The target is the PTS system mannose-specific EIIBCA component from Bacillota, possibly a single domain of it.

Target sequence: MNISSIMSKNIIFLGLSASSREEAVRTMADGMVQYGYVSDKEKYLAAVRERENEGTTGIGFGVAIPHGKSDGVKSPCLAYARLAAPVDWNSFDGKPVTSVFLIGVPEKNAGNDHLKILIAISKRLMHEDFRQKLAQAATPEEILEVIKSIDE

Starting binder sequence: SVIDSALSELFAIYPSEPPESAFSNFLQSDSFEELARKAGGDKKKFARDLREDIRAFREDIESDDDDDNEEDKESLLEFLRRLEELLHDYIQNN

In silico complex, binder last:
Amino acid sequence: MNISSIMSKNIIFLGLSASSREEAVRTMADGMVQYGYVSDKEKYLAAVRERENEGTTGIGFGVAIPHGKSDGVKSPCLAYARLAAPVDWNSFDGKPVTSVFLIGVPEKNAGNDHLKILIAISKRLMHEDFRQKLAQAATPEEILEVIKSIDE
Amino acid sequence: SVIDSALSELFAIYPSEPPESAFSNFLQSDSFEELARKAGGDKKKFARDLREDIRAFREDIESDDDDDNEEDKESLLEFLRRLEELLHDYIQNN
């Protein structure tokens, strides 16, 4: 799967204001609806909440990877947000989150596409230079350029 | 499903330092016990089912003729093999 092909500049949010995990995810999902990735926002958000209730998606280093597989998703999509202020995500390392990757995949995709996306991103997030490039990117175009490096 | 949720949580652990201690801690955790309970309550059976799903995912990746980054593909395959080994050890010791 080509990760950069499922992210667009229109679902990259730099400086997103949110006071909670739920607010951050909902705001990002609004963009996914606006740009045609999600057809039933509440159905998708329910899938994301259900996944989060089974265990945090805050993986450490200030990063969260909330995700959901749902009939409310029309096509695989990956949104990114840099939060304006850290938000509690009950992360594995106890630190609040400032970077969020929101993943949506259609239910009819019977394979493990969401896991492939999750693993591809997570592998790069192990590397501090990748995390620094994300933190230093000033524009959605620069974020997308960093994400393109996952596909190389 | 509960298995899909467990897989997602395991792969969310992947970006930590080589994940063996974090993965082992997950398998001994209250979170793993709760997932197993939701799946029917037998942790050993749940671990076996999870290992089978990981193997199927690895086989799916191995059969992919995509010309993407071959080094990344091999790294993912090695991570999945390591998870299968850790689950095997868990099954044998619990």

All structures and binding effects described here are computational predictions rather than experimental measurements.

What happens with E9→Q and S16→A, when the binder's E9 rests on the target's F92 and its S16 grazes M126? Predicted binding is improved, and this variant becomes the running best. Q9 hydrogen-bonds to the backbone of target E54, while A16 still only grazes M126. The binder's Y14 also gains contact with I119, and its K38 forms a salt bridge with E54. Removing a negative charge near E54 may help, though the two changes are not separated.

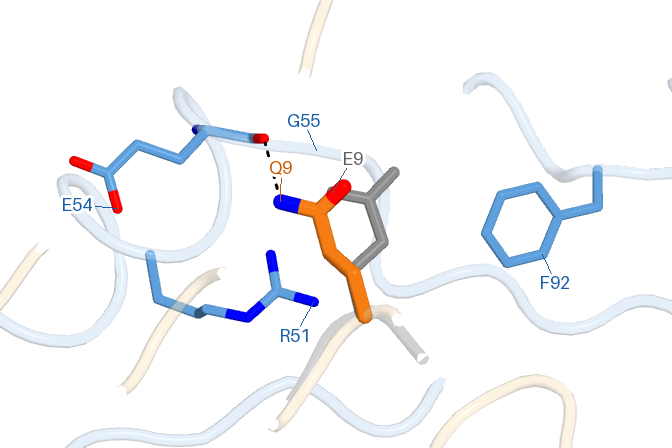
E9→Q near target R51, E54, G55 and F92, with the old side chain gray, the new one orange and target residues blue. Throughout, dashed lines are the polar contacts of just the one model drawn; the text follows the consensus of the predictions, so the two can differ.

The binder's P15 lies against target K123 and M126, and its S31 hydrogen-bonds to the E54 backbone, so how do P15→A and S31→D fare? Predicted affinity falls sharply, and no reliable bound arrangement emerges. Losing the rigid proline ring or bringing an acid toward E54 could be responsible.

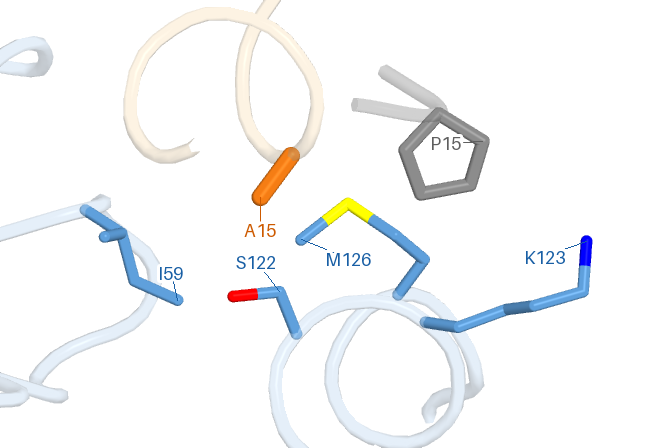
P15→A, overlaid on the earlier pose, with target I59, S122, K123 and M126.

What about S1→H and A16→D, where the old residues only brush target E54 and M126, respectively? The pair is predicted to destabilize the complex greatly, leaving the binder's placement uncertain. Such faint original contacts do not explain the result.

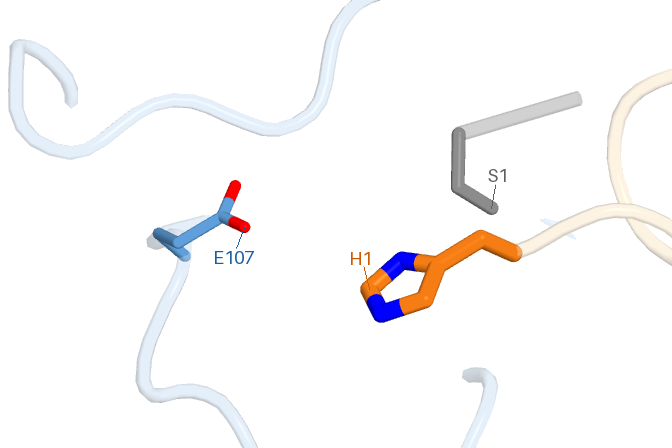
S1→H, overlaid on the earlier pose, with target E107.

How does the binder respond to L7→M, in the first helix against target L115, together with S31→V, at the hydrogen bond to the E54 backbone? This variant is predicted to bind more tightly, and both changes are carried forward. M7 stays against L115, and V31 only skims E54. The binder's Q9 trades its bond to the E54 backbone for one to the T56 backbone and settles on F92, while its K38 loses the salt bridge. Flexible methionine may fit L115 better, or the gain may come from Q9's shift.

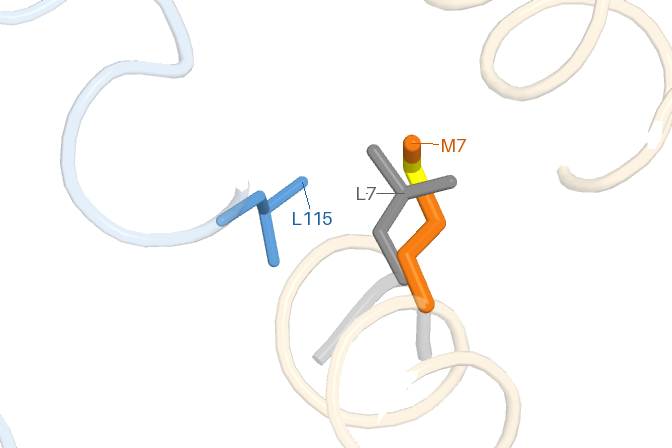
L7→M beside target L115.

Binder E34 has no lasting target contact, while the loop residue D64 forms a salt bridge with target K116. What follows from E34→S and D64→I? Predicted binding is greatly reduced. S34 stays off the target, I64 hardly reaches K116, and the binder's Q9 loses its bond to T56. Isoleucine cannot pair with a lysine's charge, which probably contributes.

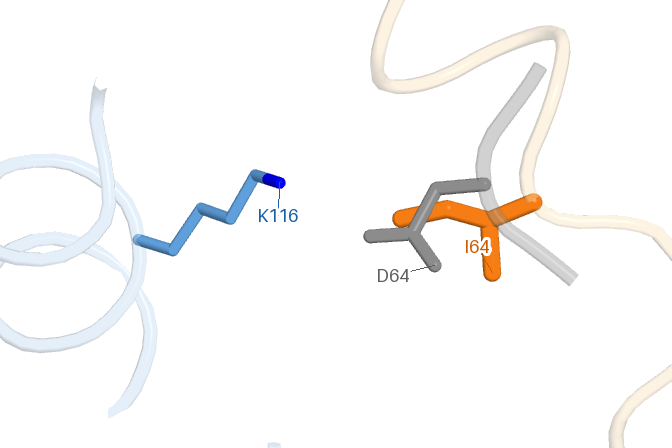
D64→I beside target K116.

What comes of Y14→F, at a loop residue lying on target I119, along with E34→Q, away from the target? The changes are predicted to be harmful. F14 keeps the I119 contact and Q34 makes none, but the binder's Q9 leaves F92. The tyrosine hydroxyl or the charge at 34 may matter, though the contacts do not show how.

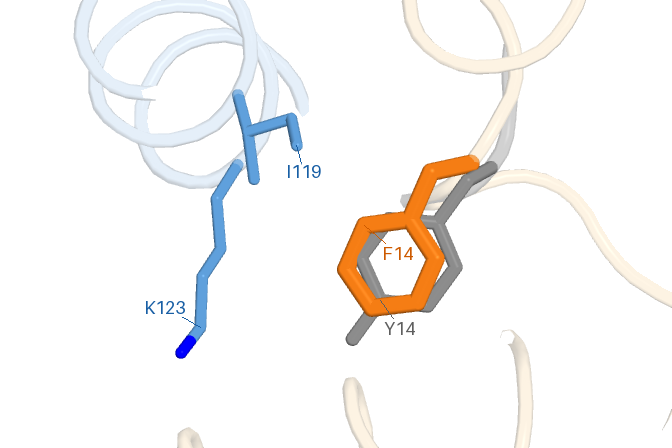
Y14→F with target I119 and K123.

The binder's L35, in the third helix, leans on target E54, and its K73 has no regular partner on the target. Where do L35→K and K73→D lead? Predicted affinity drops steeply. K35 hydrogen-bonds to the E54 backbone, with no salt bridge, and D73 makes no contact. In the binder's first helix, S5 switches from the side chain of E54 to its backbone, Q9 loses T56 and F11 loses L115. Leucine's packing may help keep that helix seated.

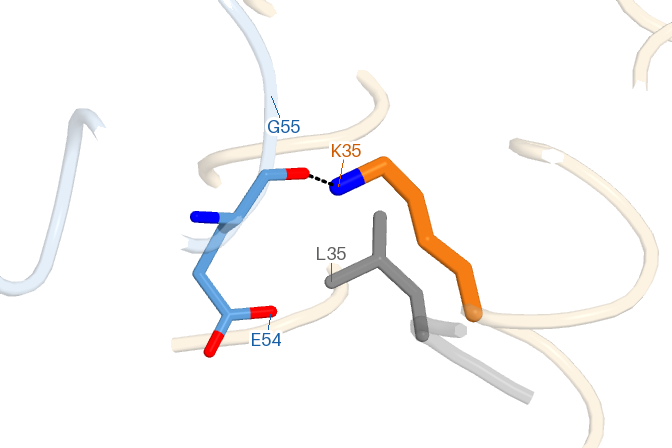
L35→K with target E54 and G55.

What if V2→S, at a residue just brushing target E54, accompanies Y14→R, at the ring on I119? The variant is predicted to bind far more weakly, with no dependable pose. Arginine may be a poor substitute for an aromatic ring beside nonpolar I119 and positive K123, although V2→S could share the blame.

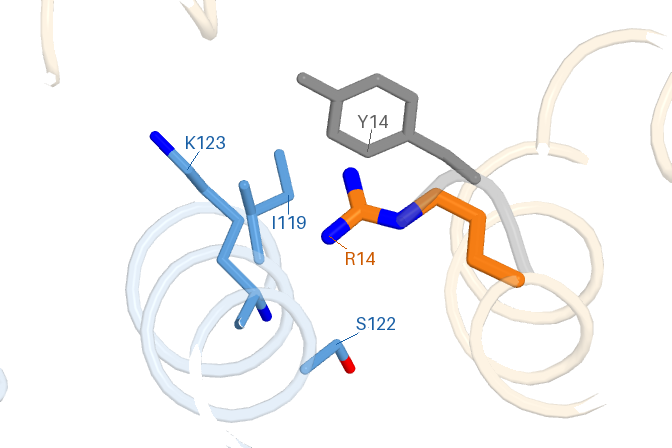
Y14→R with target I119, S122 and K123.

Binder I13 makes no consistent target contact, whereas F57, in the fourth helix, nestles among target N112, L115, K116 and I119. What do I13→D and F57→Y do? They are predicted to be very harmful, and the binder finds no convincing position. An added hydroxyl may not fit that snug site, or aspartate may unsettle the end of the first helix.

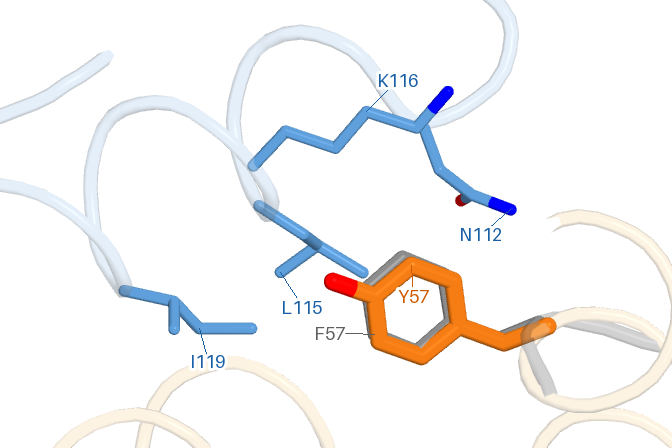
F57→Y, overlaid on the earlier pose, with target N112, L115, K116 and I119.

What is the effect of A12→L, where alanine lightly touches target I59, L118 and S122, combined with L35→R, at the leucine on E54? Predicted binding is reduced. L12 presses against target T57, I59, I65, F92 and L118, and the binder's Q9 gains a hydrogen bond to R51, but R35 loses steady contact with the target. Losing leucine 35 may outweigh the added packing, or L12 may crowd its site.

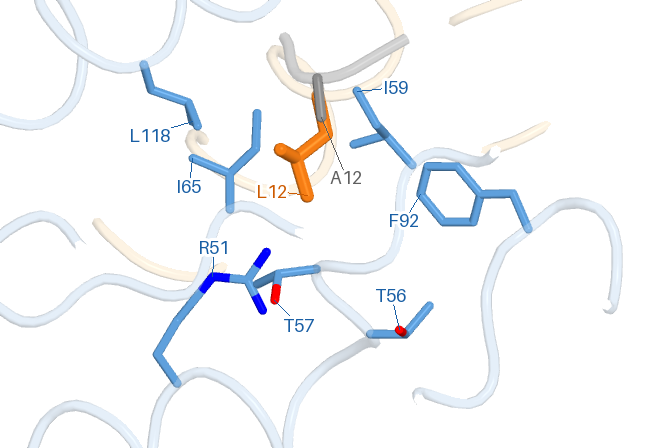
A12→L among target R51, T56, T57, I59, I65, F92 and L118.

With the binder's Y14 on target I119 and its D72 in a salt bridge with K123, how do Y14→I and D72→E turn out? They are predicted to destabilize the complex severely. I14 no longer holds the target, and E72 merely grazes target I150 and D151. The binder's S75 gains a hydrogen bond to K123, but its P15 loses K123, L35 loses E54 and D60 loses its salt bridge with K116. These scattered losses suggest that the whole binder shifts, even though the charge at 72 is preserved.

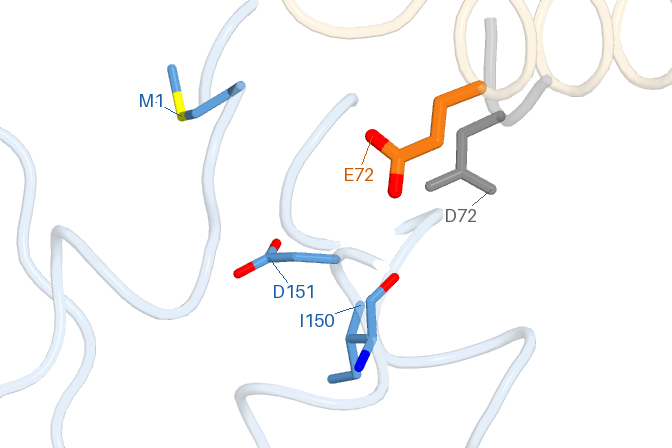
D72→E, with the old binder overlaid on the new pose, near target M1, I150 and D151.

Neither binder I13 nor K43 touches the target steadily. What results from I13→V and K43→Y? Predicted affinity rises markedly, making this the running best. V13 now rests on target F92, while Y43 stays off the target. The binder's Y14 gains a backbone hydrogen bond to S122, and its K38 regains the salt bridge with E54. The smaller valine may let the first helix sit closer, but an indirect effect of Y43 is also possible.

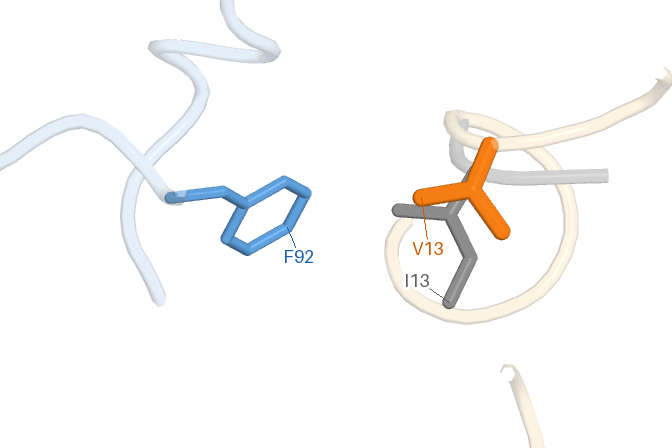
I13→V beside target F92.

How do P15→E and A16→I affect the loop where proline lies on target K123 and M126 and alanine grazes M126? The variant is predicted to bind more weakly. E15 keeps both contacts, and I16 reaches target F61. The binder's S8 gains H67 and its A12 gains L118 and a backbone bond to S122, but Y14 loses its own bond to S122 and V31 leaves G55. Proline may therefore matter for the loop's shape as well as its packing.

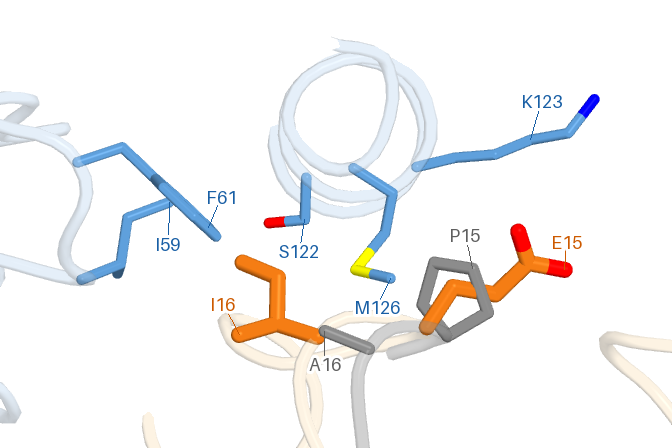
P15→E and A16→I with target I59, F61, S122, K123 and M126.

The binder's S8 hydrogen-bonds to target R51, and its R48 has no stable target contact. What happens with S8→D and R48→E? Predicted binding is strongly reduced, and no trustworthy pose is found. Aspartate may be awkward in serine's space, or the charge reversal at 48 may disturb the binder itself.

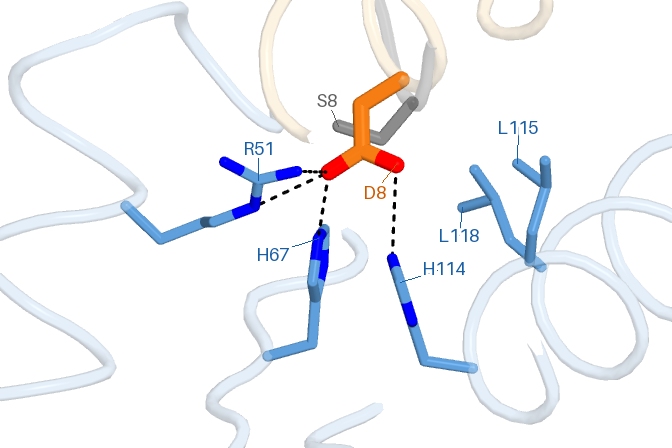
S8→D among target R51, H67, H114, L115 and L118.

And if S8→D, at the bond to target R51, is paired with P15→A, at the contact with K123 and M126? Predicted affinity falls a long way. D8 forms a salt bridge with R51, hydrogen-bonds to H67 and H114, and touches L118. Elsewhere, binder S1, V31 and D64 gain contacts with target E54, F92 and K116, respectively. However, A15 scarcely reaches K123, the binder's D4 loses H114, and its Y14 loses S122. The new polar bonds apparently cannot offset a loosened loop or a displaced D4.

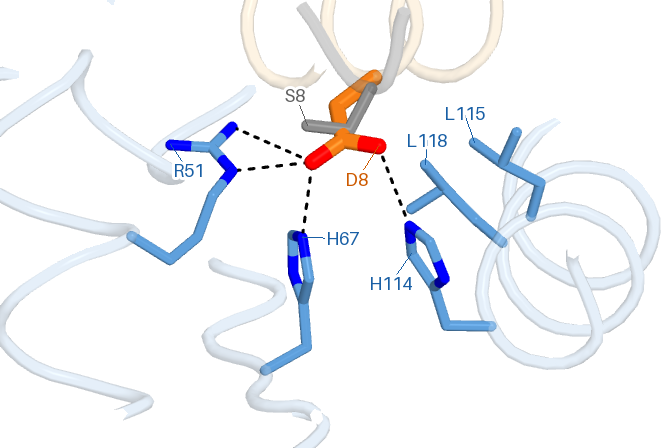
S8→D with target R51, H67, H114, L115 and L118.

What does P15→A, again at target K123 and M126, do alongside N25→A, in the second helix and clear of the target? The pair is predicted to be highly harmful, with no well-defined complex. Every variant containing P15→A fares much worse than its running best, which points to the proline, although it is never changed alone.

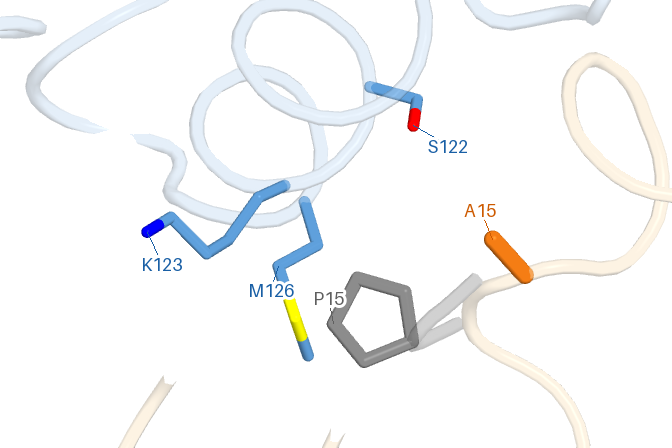
P15→A, overlaid on the earlier pose, with target S122, K123 and M126.

The best design overall carries L7→M, E9→Q, I13→V, S16→A, S31→V and K43→Y. It is predicted to bind much more tightly than the starting binder, with a confidently modelled interface.

Final binder sequence: SVIDSAMSQLFAVYPAEPPESAFSNFLQSDVFEELARKAGGDYKKFARDLREDIRAFREDIESDDDDDNEEDKESLLEFLRRLEELLHDYIQNN

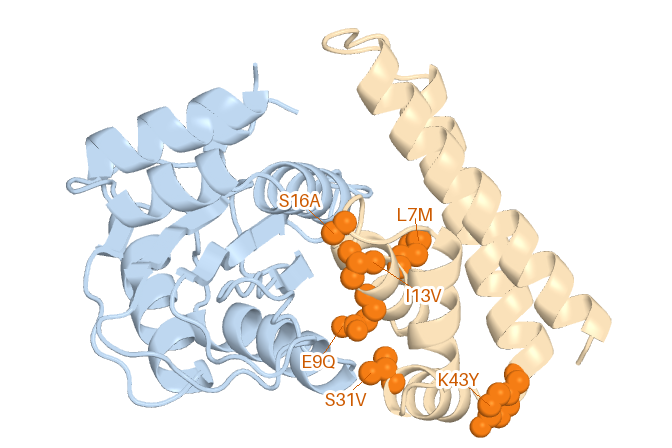
The final complex, with the target pale blue, the binder pale orange and side chains that differ from the start as orange spheres.

The predictions favor nonpolar cover for the target's L115 and I119, supplied by binder M7, F11, Y14, F57 and L76. They favor proline at binder position 15 against K123 and M126, and aspartates at 60 and 72 to pair with K116 and K123. Along the binder's first helix, the preferred design has D4 on H114, small S5 and S8 bonding to E54 and R51, neutral Q9 on the G55 and T56 backbone, and compact V13 on F92. From the third helix, V31 covers G55, L35 leans on E54 and K38 meets its charge.

Since all changes come in pairs, individual warnings remain inferences. The predictions argue against replacing the binder's P15 or Y14, putting an acid at 8 or a positive charge at 35, and adding contacts at the expense of those that already seat the binder.